The binder covers a surface of an OmpA-like domain-containing protein from Pseudomonadota, made up of one face of a helix, the strand beside it and parts of the nearby loops.

Target sequence: MNKPIQRSLAAGSLAAAFVLAGCVSRSDYDALQAQNQQLQSQVTQQQQQIATQQQQISRLQGAIKYTVNSDLLFPSGGYHMSAAGKRIIAKLAQRLASTQENKLVVNGYTDNAPIGPRLKQEGITSNEELSQKRAEDVMQFLISQGVKPDMVSAKGWGEASPVASNDTAAGRAKNRRVEITLAS

Starting binder, an 89-residue minibinder: MKPEFLSKSLEKYFINKKKDPDSGRKFRREMSKVIKLFKSIRFEKNPEYKYPYKIVLEDKKGDSYLLAFKNKKDFKEAVKIVKELAKKL

A model of the two together, with the target as the first chain:
Amino acid sequence: MNKPIQRSLAAGSLAAAFVLAGCVSRSDYDALQAQNQQLQSQVTQQQQQIATQQQQISRLQGAIKYTVNSDLLFPSGGYHMSAAGKRIIAKLAQRLASTQENKLVVNGYTDNAPIGPRLKQEGITSNEELSQKRAEDVMQFLISQGVKPDMVSAKGWGEASPVASNDTAAGRAKNRRVEITLAS
Amino acid sequence: MKPEFLSKSLEKYFINKKKDPDSGRKFRREMSKVIKLFKSIRFEKNPEYKYPYKIVLEDKKGDSYLLAFKNKKDFKEAVKIVKELAKKL
Repeated sequence: MNKPIQRSLAAGSLAAAFVLAGCVSRSDYDALQAQNQQLQSQVTQQQQQIATQQQQISRLQGAIKYTVNSDLLFPSGGYHMSAAGKRIIAKLAQRLASTQENKLVVNGYTDNAPIGPRLKQEGITSNEELSQKRAEDVMQFLISQGVKPDMVSAKGWGEASPVASNDTAAGRAKNRRVEITLAS
Repeated sequence: MKPEFLSKSLEKYFINKKKDPDSGRKFRREMSKVIKLFKSIRFEKNPEYKYPYKIVLEDKKGDSYLLAFKNKKDFKEAVKIVKELAKKL
């Protein structure tokens, strides 16, 4: 029976060889599992870095605002840009068209002066409507200059959100403006 | 998402018309998905612009979007489709 024990040890040696070959195969499997987990962790870290960078880009883009005094763009009480106004916006459009990665919002604002009789005869009865028409005219011109239609919108705010006092002529002039912002 | 969806599909209809004979059907399909989101639709022309014919779409928040056309024939076709869809609302 000692020879069956030696045969069992020889069979055990063959089993040990198979276990060693299995250990090499298990060792390779464990290394691949570890590498897979490390790669998954790296992907997760990279995704978090991308999200953080996208948040930082969004914050910086939200701070980008182009403000133009409406008196430079439109005739008094008008909502179609003058030739001088078009030249101002054309220079801006060249800068914006080259980076059409961001949606633009054209925001129109007025002072608190009431709508005059000429505009009322044209069917414009509120500062919201006047500022809406002005913002739309700027938007249409931006599109003609190469801004993609799906990358720009327009909104009129009327006399909302004054940036200066409406009690002074200087303050009202600052409130009469178009703001072009990047949308996230 | 709405402005990108709307403009991407609709702009491609008129830019790629001769390359896609189904562009009118595609325009109708995409417009039908979004037309009830708009409270106001205007048809305007300003000959001073490169794309003088326009459909102005104002959503319920007051944001305006523009479909601009160079070709009057394409504009008339788009206007017909939009008017037909608006009647069904």

All structures and binding effects described here are computed predictions, and none has been measured. Each mutant is made from the best design so far, called the reference, and compared with it. Substitutions are always in the binder, and the starting design is the first reference.

## Mutant 1: positions 49 and 54

Q: What follows from Y49F, in a loop, with K54L, in the second strand?

A: The modelled interface deteriorates sharply. In the reference, binder Tyr49 rests against target Lys86, Asp137, Gln140 and Phe141 and hydrogen-bonds to Asp137, while binder Lys54 hydrogen-bonds to Gln140. Neither new side chain can make these bonds, and the mutant cannot be placed reliably. Either loss could be responsible.

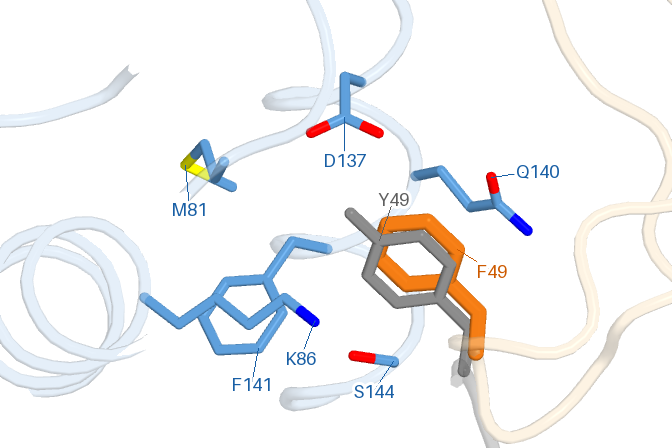
Y49F near target Lys86, Asp137, Gln140 and Phe141, with the old side chain gray, the new one orange and target residues blue. Each close-up shows one of several predicted models, with close polar atoms joined by dashes; some don't hold up in repeat predictions, and the text doesn't count them.

## Mutant 2: positions 28 and 63

Q: How does the design respond to R28Y, in the second helix, and D63F, in the third strand?

A: Predicted affinity rises. Binder Asp63 only grazes target Ala154 and Lys155, whereas Phe63 lies against Val105 and Lys155, whose nonpolar carbons suit a ring. Binder Phe14 also reaches target Pro149, and the binder's Gly62 backbone bonds to target Gln132, though binder Glu58 nears the like-charged target Glu136. Position 28 has no lasting target contact in either form, so Phe63 is the likelier cause. Both substitutions enter the reference.

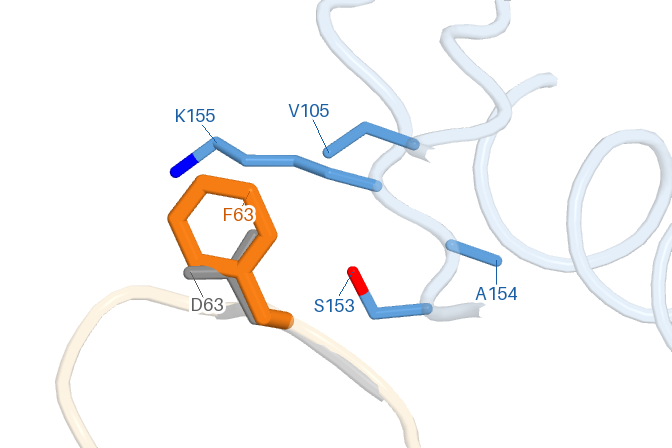
D63F beside target Val105, Ser153, Ala154 and Lys155.

## Mutant 3: positions 7 and 62

Q: What is the effect of S7R, near the N-terminus, with G62R, in the third strand?

A: The predicted effect is negative. Binder Arg7 adds a salt bridge to target Asp150. Binder Arg62 adds one to target Glu128 and hydrogen-bonds to Gln132 and the Gly156 backbone, but sits near the positive Lys155. That repulsion, or the loss of glycine's flexibility, may outweigh the gains; the contacts alone do not settle it.

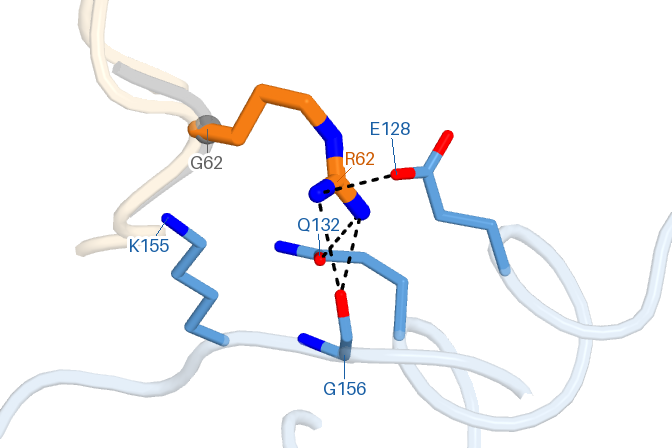
G62R among target Glu128, Gln132, Lys155 and Gly156.

## Mutant 4: positions 42 and 64

Q: How do R42Y, in the first strand, and S64D, in the third, fare?

A: The mutant ranks far lower, with no dependable binding mode. In the reference, binder Arg42 forms a salt bridge with target Glu136. Binder Ser64 hydrogen-bonds to target Gln132 and Glu136 and pairs backbone to backbone with Ala154. Tyrosine removes the bridging charge, and aspartate would put a negative charge beside Glu136, so both are plausible causes.

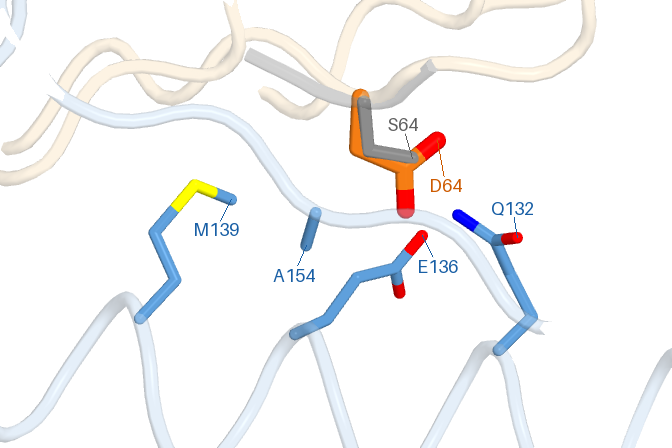
S64D, laid onto the earlier design's pose, with target Gln132, Glu136, Met139 and Ala154.

## Mutant 5: positions 11 and 65

Q: What happens with E11A, in the first helix, and Y65P, in the third strand?

A: Predicted affinity falls steeply, and the binder's placement becomes uncertain. Alanine removes the charge of binder Glu11 from beside target Asp150, which should ease repulsion. Binder Tyr65 lies against target Ser153, right after the backbone pairing at binder Ser64. Proline lacks an amide hydrogen and distorts strands, making it the stronger suspect.

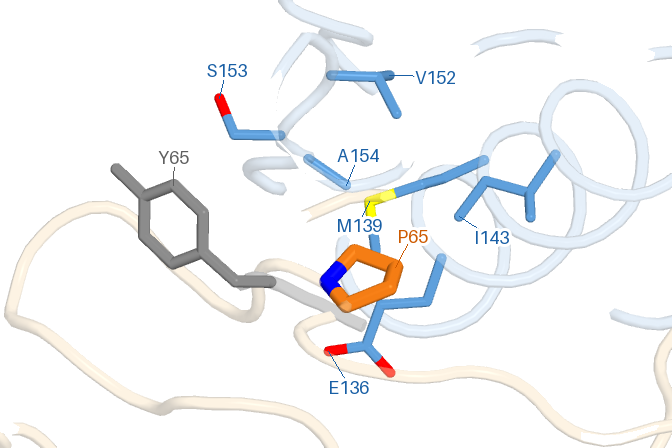
Y65P, laid onto the earlier design's pose, near target Val152, Ser153 and Ala154.

## Mutant 6: positions 64 and 68

Q: What do S64I and A68R, both in the third strand, do?

A: The pair is computed to be strongly unfavorable, and no trustworthy complex emerges. Isoleucine lacks the hydroxyl that binder Ser64 offers target Gln132 and Glu136, and brings branched, nonpolar bulk to a polar spot. Binder Ala68 only brushes target Ile143, a poor partner for arginine's charge. The two effects cannot be separated.

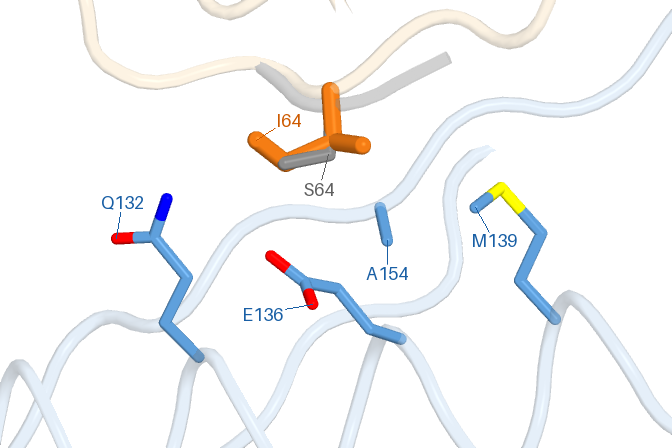
S64I beside target Gln132, Glu136, Met139 and Ala154.

## Mutant 7: positions 8 and 64

Q: Where does K8R, in the first helix, combined with S64E, leave the design?

A: It ranks much lower, again without a reliable placement. Binder Lys8 has only a glancing contact with target Asp150, and arginine keeps its charge. Glutamate at binder position 64 would crowd target Glu136 with a longer, like-charged side chain. Three different replacements now suggest that this site needs something small and polar, though each came with another substitution.

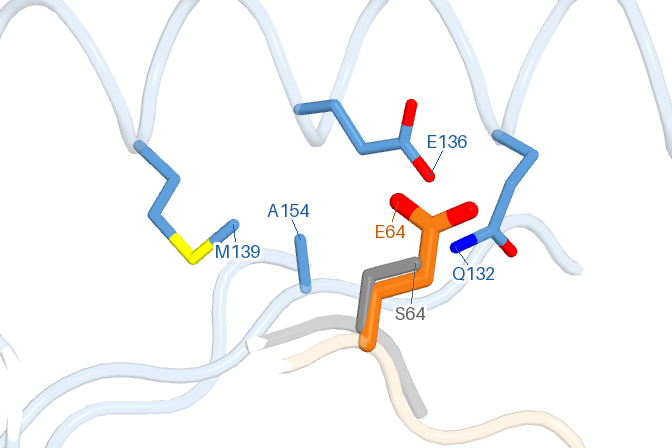
S64E, laid onto the earlier design's pose, near target Gln132, Glu136 and Ala154.

## Mutant 8: positions 11 and 63

Q: What comes of E11Q together with F63D?

A: The modelled interface deteriorates. Binder Gln11 sheds the repulsion with target Asp150 and touches Pro149 instead. The restored binder Asp63 loses target Val105 and merely skims Ser153, Ala154 and Lys155. The bond from binder Gly62 to target Gln132 also goes, although binder Asn46 gains one to target His80. Since binder Tyr28 is still present, this supports Phe63 as the source of the earlier gain.

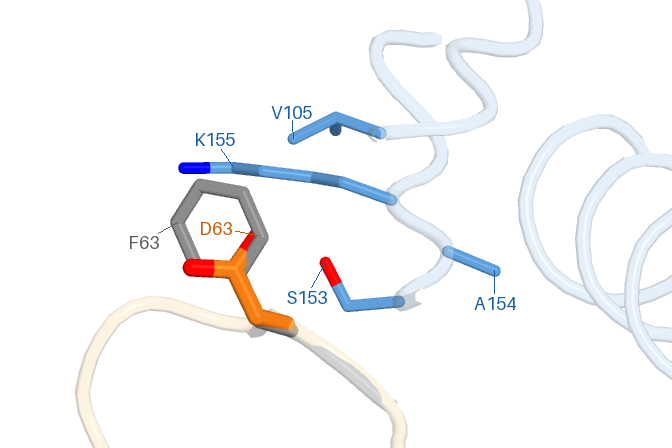
F63D beside target Val105, Ser153, Ala154 and Lys155.

## Mutant 9: positions 49 and 63

Q: How does the design take Y49S with F63E?

A: The predicted effect is strongly negative, leaving the binding mode unresolved. Serine at binder position 49 keeps a hydroxyl but is probably too short to reach target Asp137 or cover Phe141. Glutamate at 63 might attract target Lys155 but is a poor match for Val105. Both aromatic contacts go at once, so neither can be singled out.

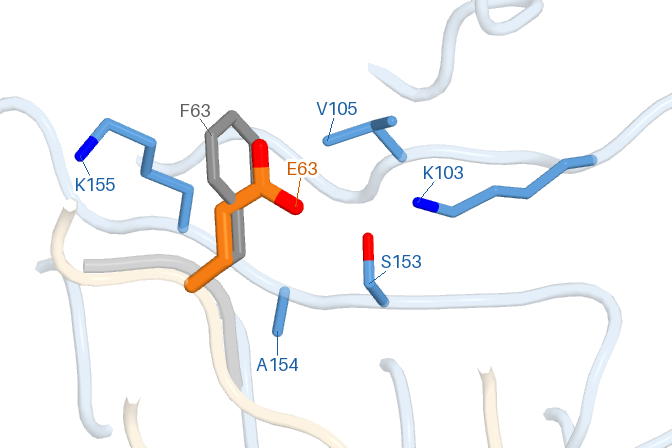
F63E near target Lys103, Val105 and Lys155.

## Mutant 10: positions 42 and 66

Q: What results from R42E with L66F, in the third strand?

A: Predicted affinity drops a long way, and the model finds no convincing placement. Binder Leu66 nestles against target Met139, Gln140 and Ile143, where a larger, rigid ring may not fit. Meanwhile, reversing the charge at binder position 42 would turn attraction to target Glu136 into repulsion.

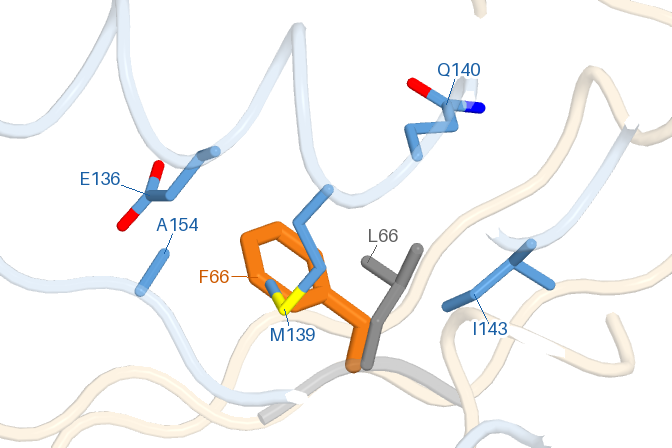
L66F, laid onto the earlier design's pose, against target Met139, Gln140 and Ile143.

## Mutant 11: positions 8 and 54

Q: What does K8R do when paired with K54Q?

A: This mutant ranks lower. Binder Gln54 keeps the hydrogen bond to target Gln140, while binder Arg8 makes no persistent contact. Elsewhere, binder Phe14, Glu44 and Tyr49 lose their contacts with target Pro149, Lys133 and Lys86, respectively. Keeping a local bond evidently does not guarantee the wider fit. The milder loss with K8R here also points to S64E as the main problem in mutant 7.

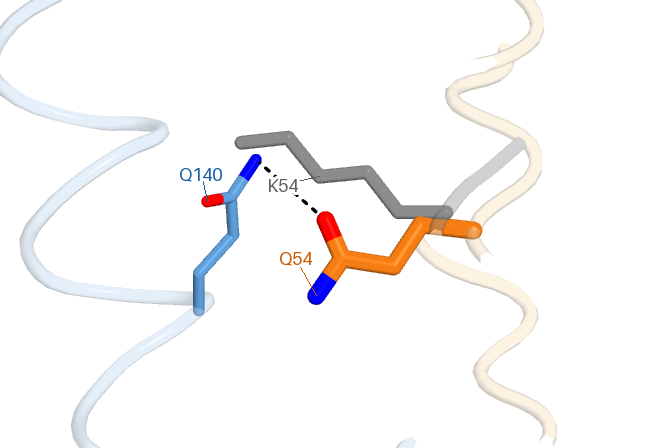
K54Q beside target Gln140.

## Mutant 12: positions 48 and 56

Q: What is the outcome of E48M, in a loop, and V56A, in the second strand?

A: The change is computed to be unfavorable. Binder Glu48 forms a salt bridge with target Lys86, which the neutral Met48 hardly reaches. Shortening binder Val56 removes a light touch on target Glu136. The lost bridge is the more obvious cost, although a smaller residue at 56 could also loosen the binder's sheet.

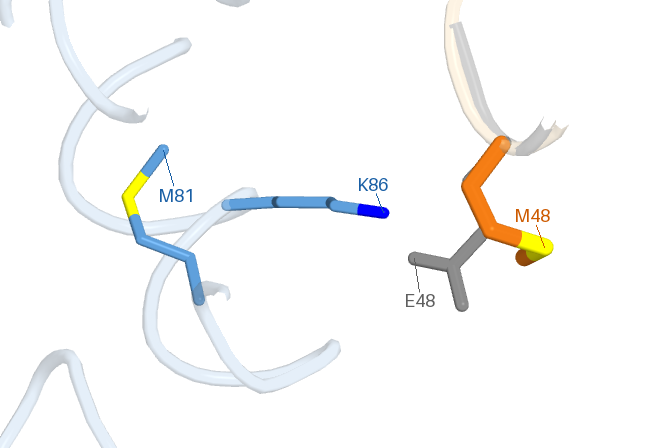
E48M near target Met81 and Lys86.

## Mutant 13: positions 49 and 51

Q: How do Y49A and Y51F, in the same loop, turn out?

A: The modelled interface deteriorates severely, and no placement is credible. Alanine removes both the ring and the hydroxyl of binder Tyr49. Binder Tyr51 leans on target Ser144 and bonds to Gln140 through its backbone, which phenylalanine could in principle still do. Y49A therefore looks the more damaging.

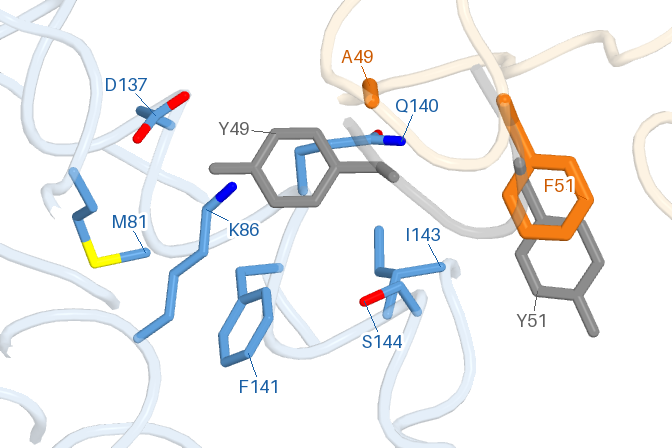
Y49A and Y51F near target Lys86, Asp137, Gln140, Phe141 and Ser144.

## Mutant 14: positions 42 and 44

Q: What happens when R42E joins E44Q in the first strand?

A: Predicted affinity falls sharply. In the reference, binder Arg42 bridges to target Glu136 and binder Glu44 to target Lys133, each also lying near a like charge. Glu42 now takes over Lys133 but repels Glu136, while Gln44 just grazes target Gln140. Binder Tyr49 and Leu66 also lose packing against target Asp137 and Met139, respectively. The target's opposite charges seem best met by a complementary pair.

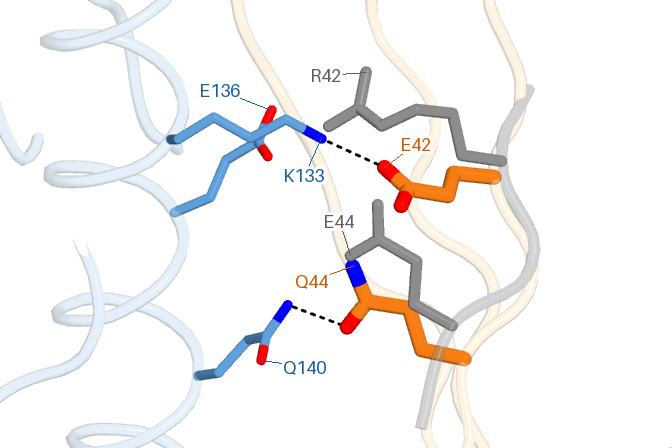
R42E and E44Q near target Lys133, Glu136 and Gln140.

## Mutant 15: positions 4 and 42

Q: What about R42E with E4H, near the N-terminus?

A: The predicted effect is negative. Binder His4 gives up the salt bridge that Glu4 makes with target Lys103. Binder Glu42 bridges to target Lys133 in place of Glu136. This loss is smaller than in mutants 10 and 14, hinting that L66F and E44Q carry costs of their own.

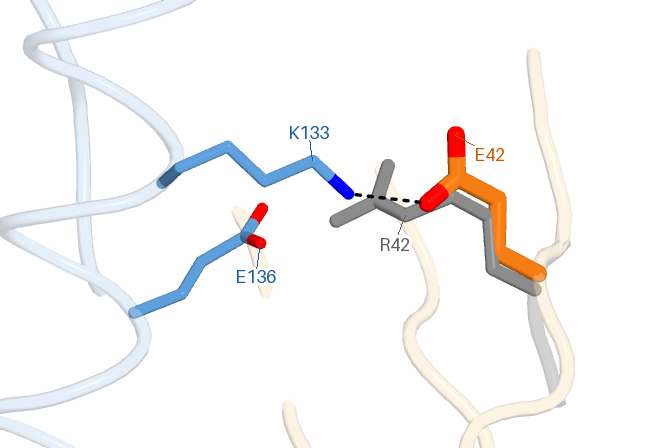
R42E beside target Lys133 and Glu136.

## Mutant 16: positions 44 and 49

Q: How does E44M combine with Y49F?

A: The mutant ranks far lower. Binder Met44 loses the bridge to target Lys133 and finds no stable replacement. Binder Phe49 still lies against target Gln140 and Phe141, but loses Lys86 and Asp137, including the hydrogen bond. This suggests that tyrosine's hydroxyl helps seat the ring, though the lost bridge may share the blame.

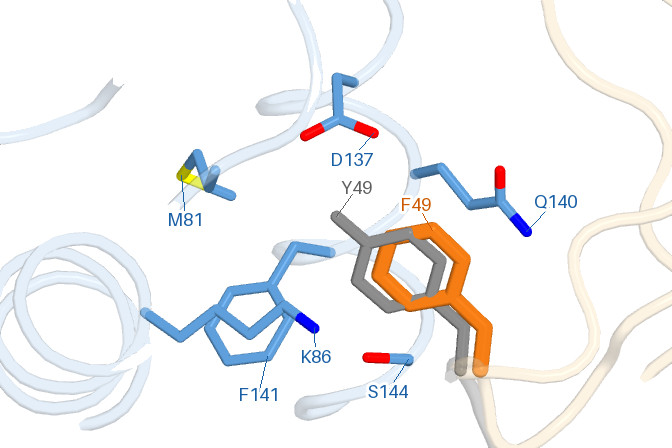
Y49F among target Lys86, Asp137, Gln140 and Phe141.

## Mutant 17: positions 11 and 65

Q: What is the result of E11I with Y65K?

A: Predicted affinity is essentially unchanged, and the reference stays. Binder Ile11 touches target Pro149 and Asp150 without repulsion, although binder Phe14 loses Pro149. Binder Lys65 keeps the contact with target Ser153 and bonds to the Val152 backbone. Unless gains and losses cancel, position 65 needs no ring, consistent with proline's trouble lying in its backbone.

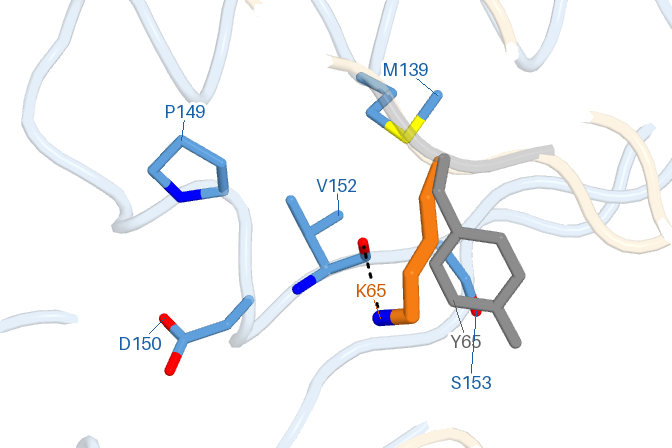
Y65K near target Asp150, Val152 and Ser153.

## Mutant 18: positions 11 and 23

Q: What follows from E11A with S23F, in the second helix?

A: The modelled interface improves, and both substitutions are kept. Binder Ala11 still touches target Asp150, now without a like charge. Position 23 stays off the target, yet binder Pro3 gains contact with target Val105, and binder Phe5 with target Ser153 and Ala183. Relieved repulsion may let the N-terminus settle, but glutamine and isoleucine also removed that charge without a net gain, so alanine's small size or an indirect effect of Phe23 may matter. The result further implicates Y65P in mutant 5.

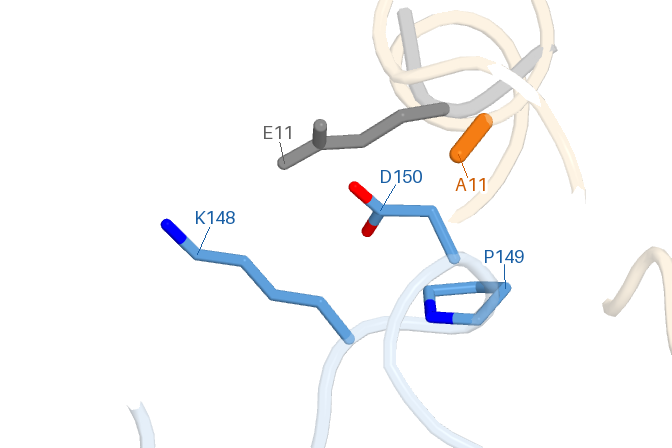
E11A near target Lys148, Pro149 and Asp150.

## What the target wants

Mutant 18 is the best design overall. It carries E11A, S23F, R28Y and D63F, ranks far higher than the start and has a confidently predicted interface.

Final sequence: MKPEFLSKSLAKYFINKKKDPDFGRKFYREMSKVIKLFKSIRFEKNPEYKYPYKIVLEDKKGFSYLLAFKNKKDFKEAVKIVKELAKKL

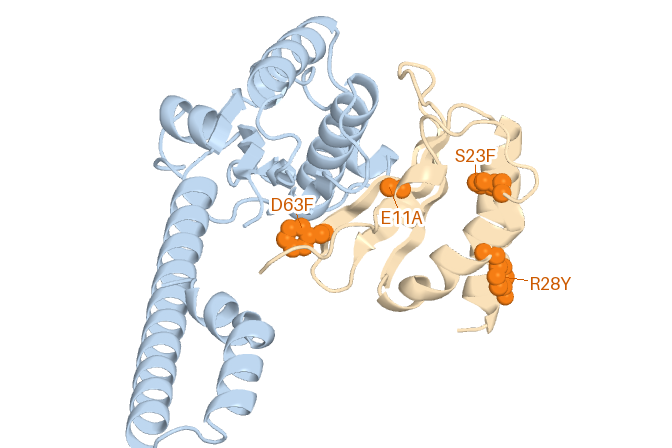
The whole final complex, with the target pale blue, the binder pale orange and side chains that differ from the start as orange spheres.

Because substitutions came in pairs, preferences at single positions remain inferences. Along the binder's third strand, the predictions favor an aromatic ring at 63 against target Val105 and Lys155, a small serine at 64 for target Gln132 and Glu136, and leucine at 66 against target Met139 and Ile143. Position 65 appears to accept tyrosine or lysine, with the strand's backbone pairing to target Ala154 intact.

Facing the target's helix, they favor keeping binder Tyr49 with both ring and hydroxyl, and binder Tyr51 and Lys54 by target Gln140. Binder Arg42, Glu44 and Glu48 supply matching charges for target Glu136, Lys133 and Lys86, respectively. Near target Asp150, a small neutral residue at binder position 11 is preferred, and in the final model binder Phe5, Leu6 and Ile15 add nonpolar contact around target Pro149 to Ser153.

The predictions disfavor acids at binder position 63, acids or bulk at 64, proline at 65, a ring at 66 and the removal of established salt bridges. Nor do they reward extra salt bridges from arginines at 7 and 62.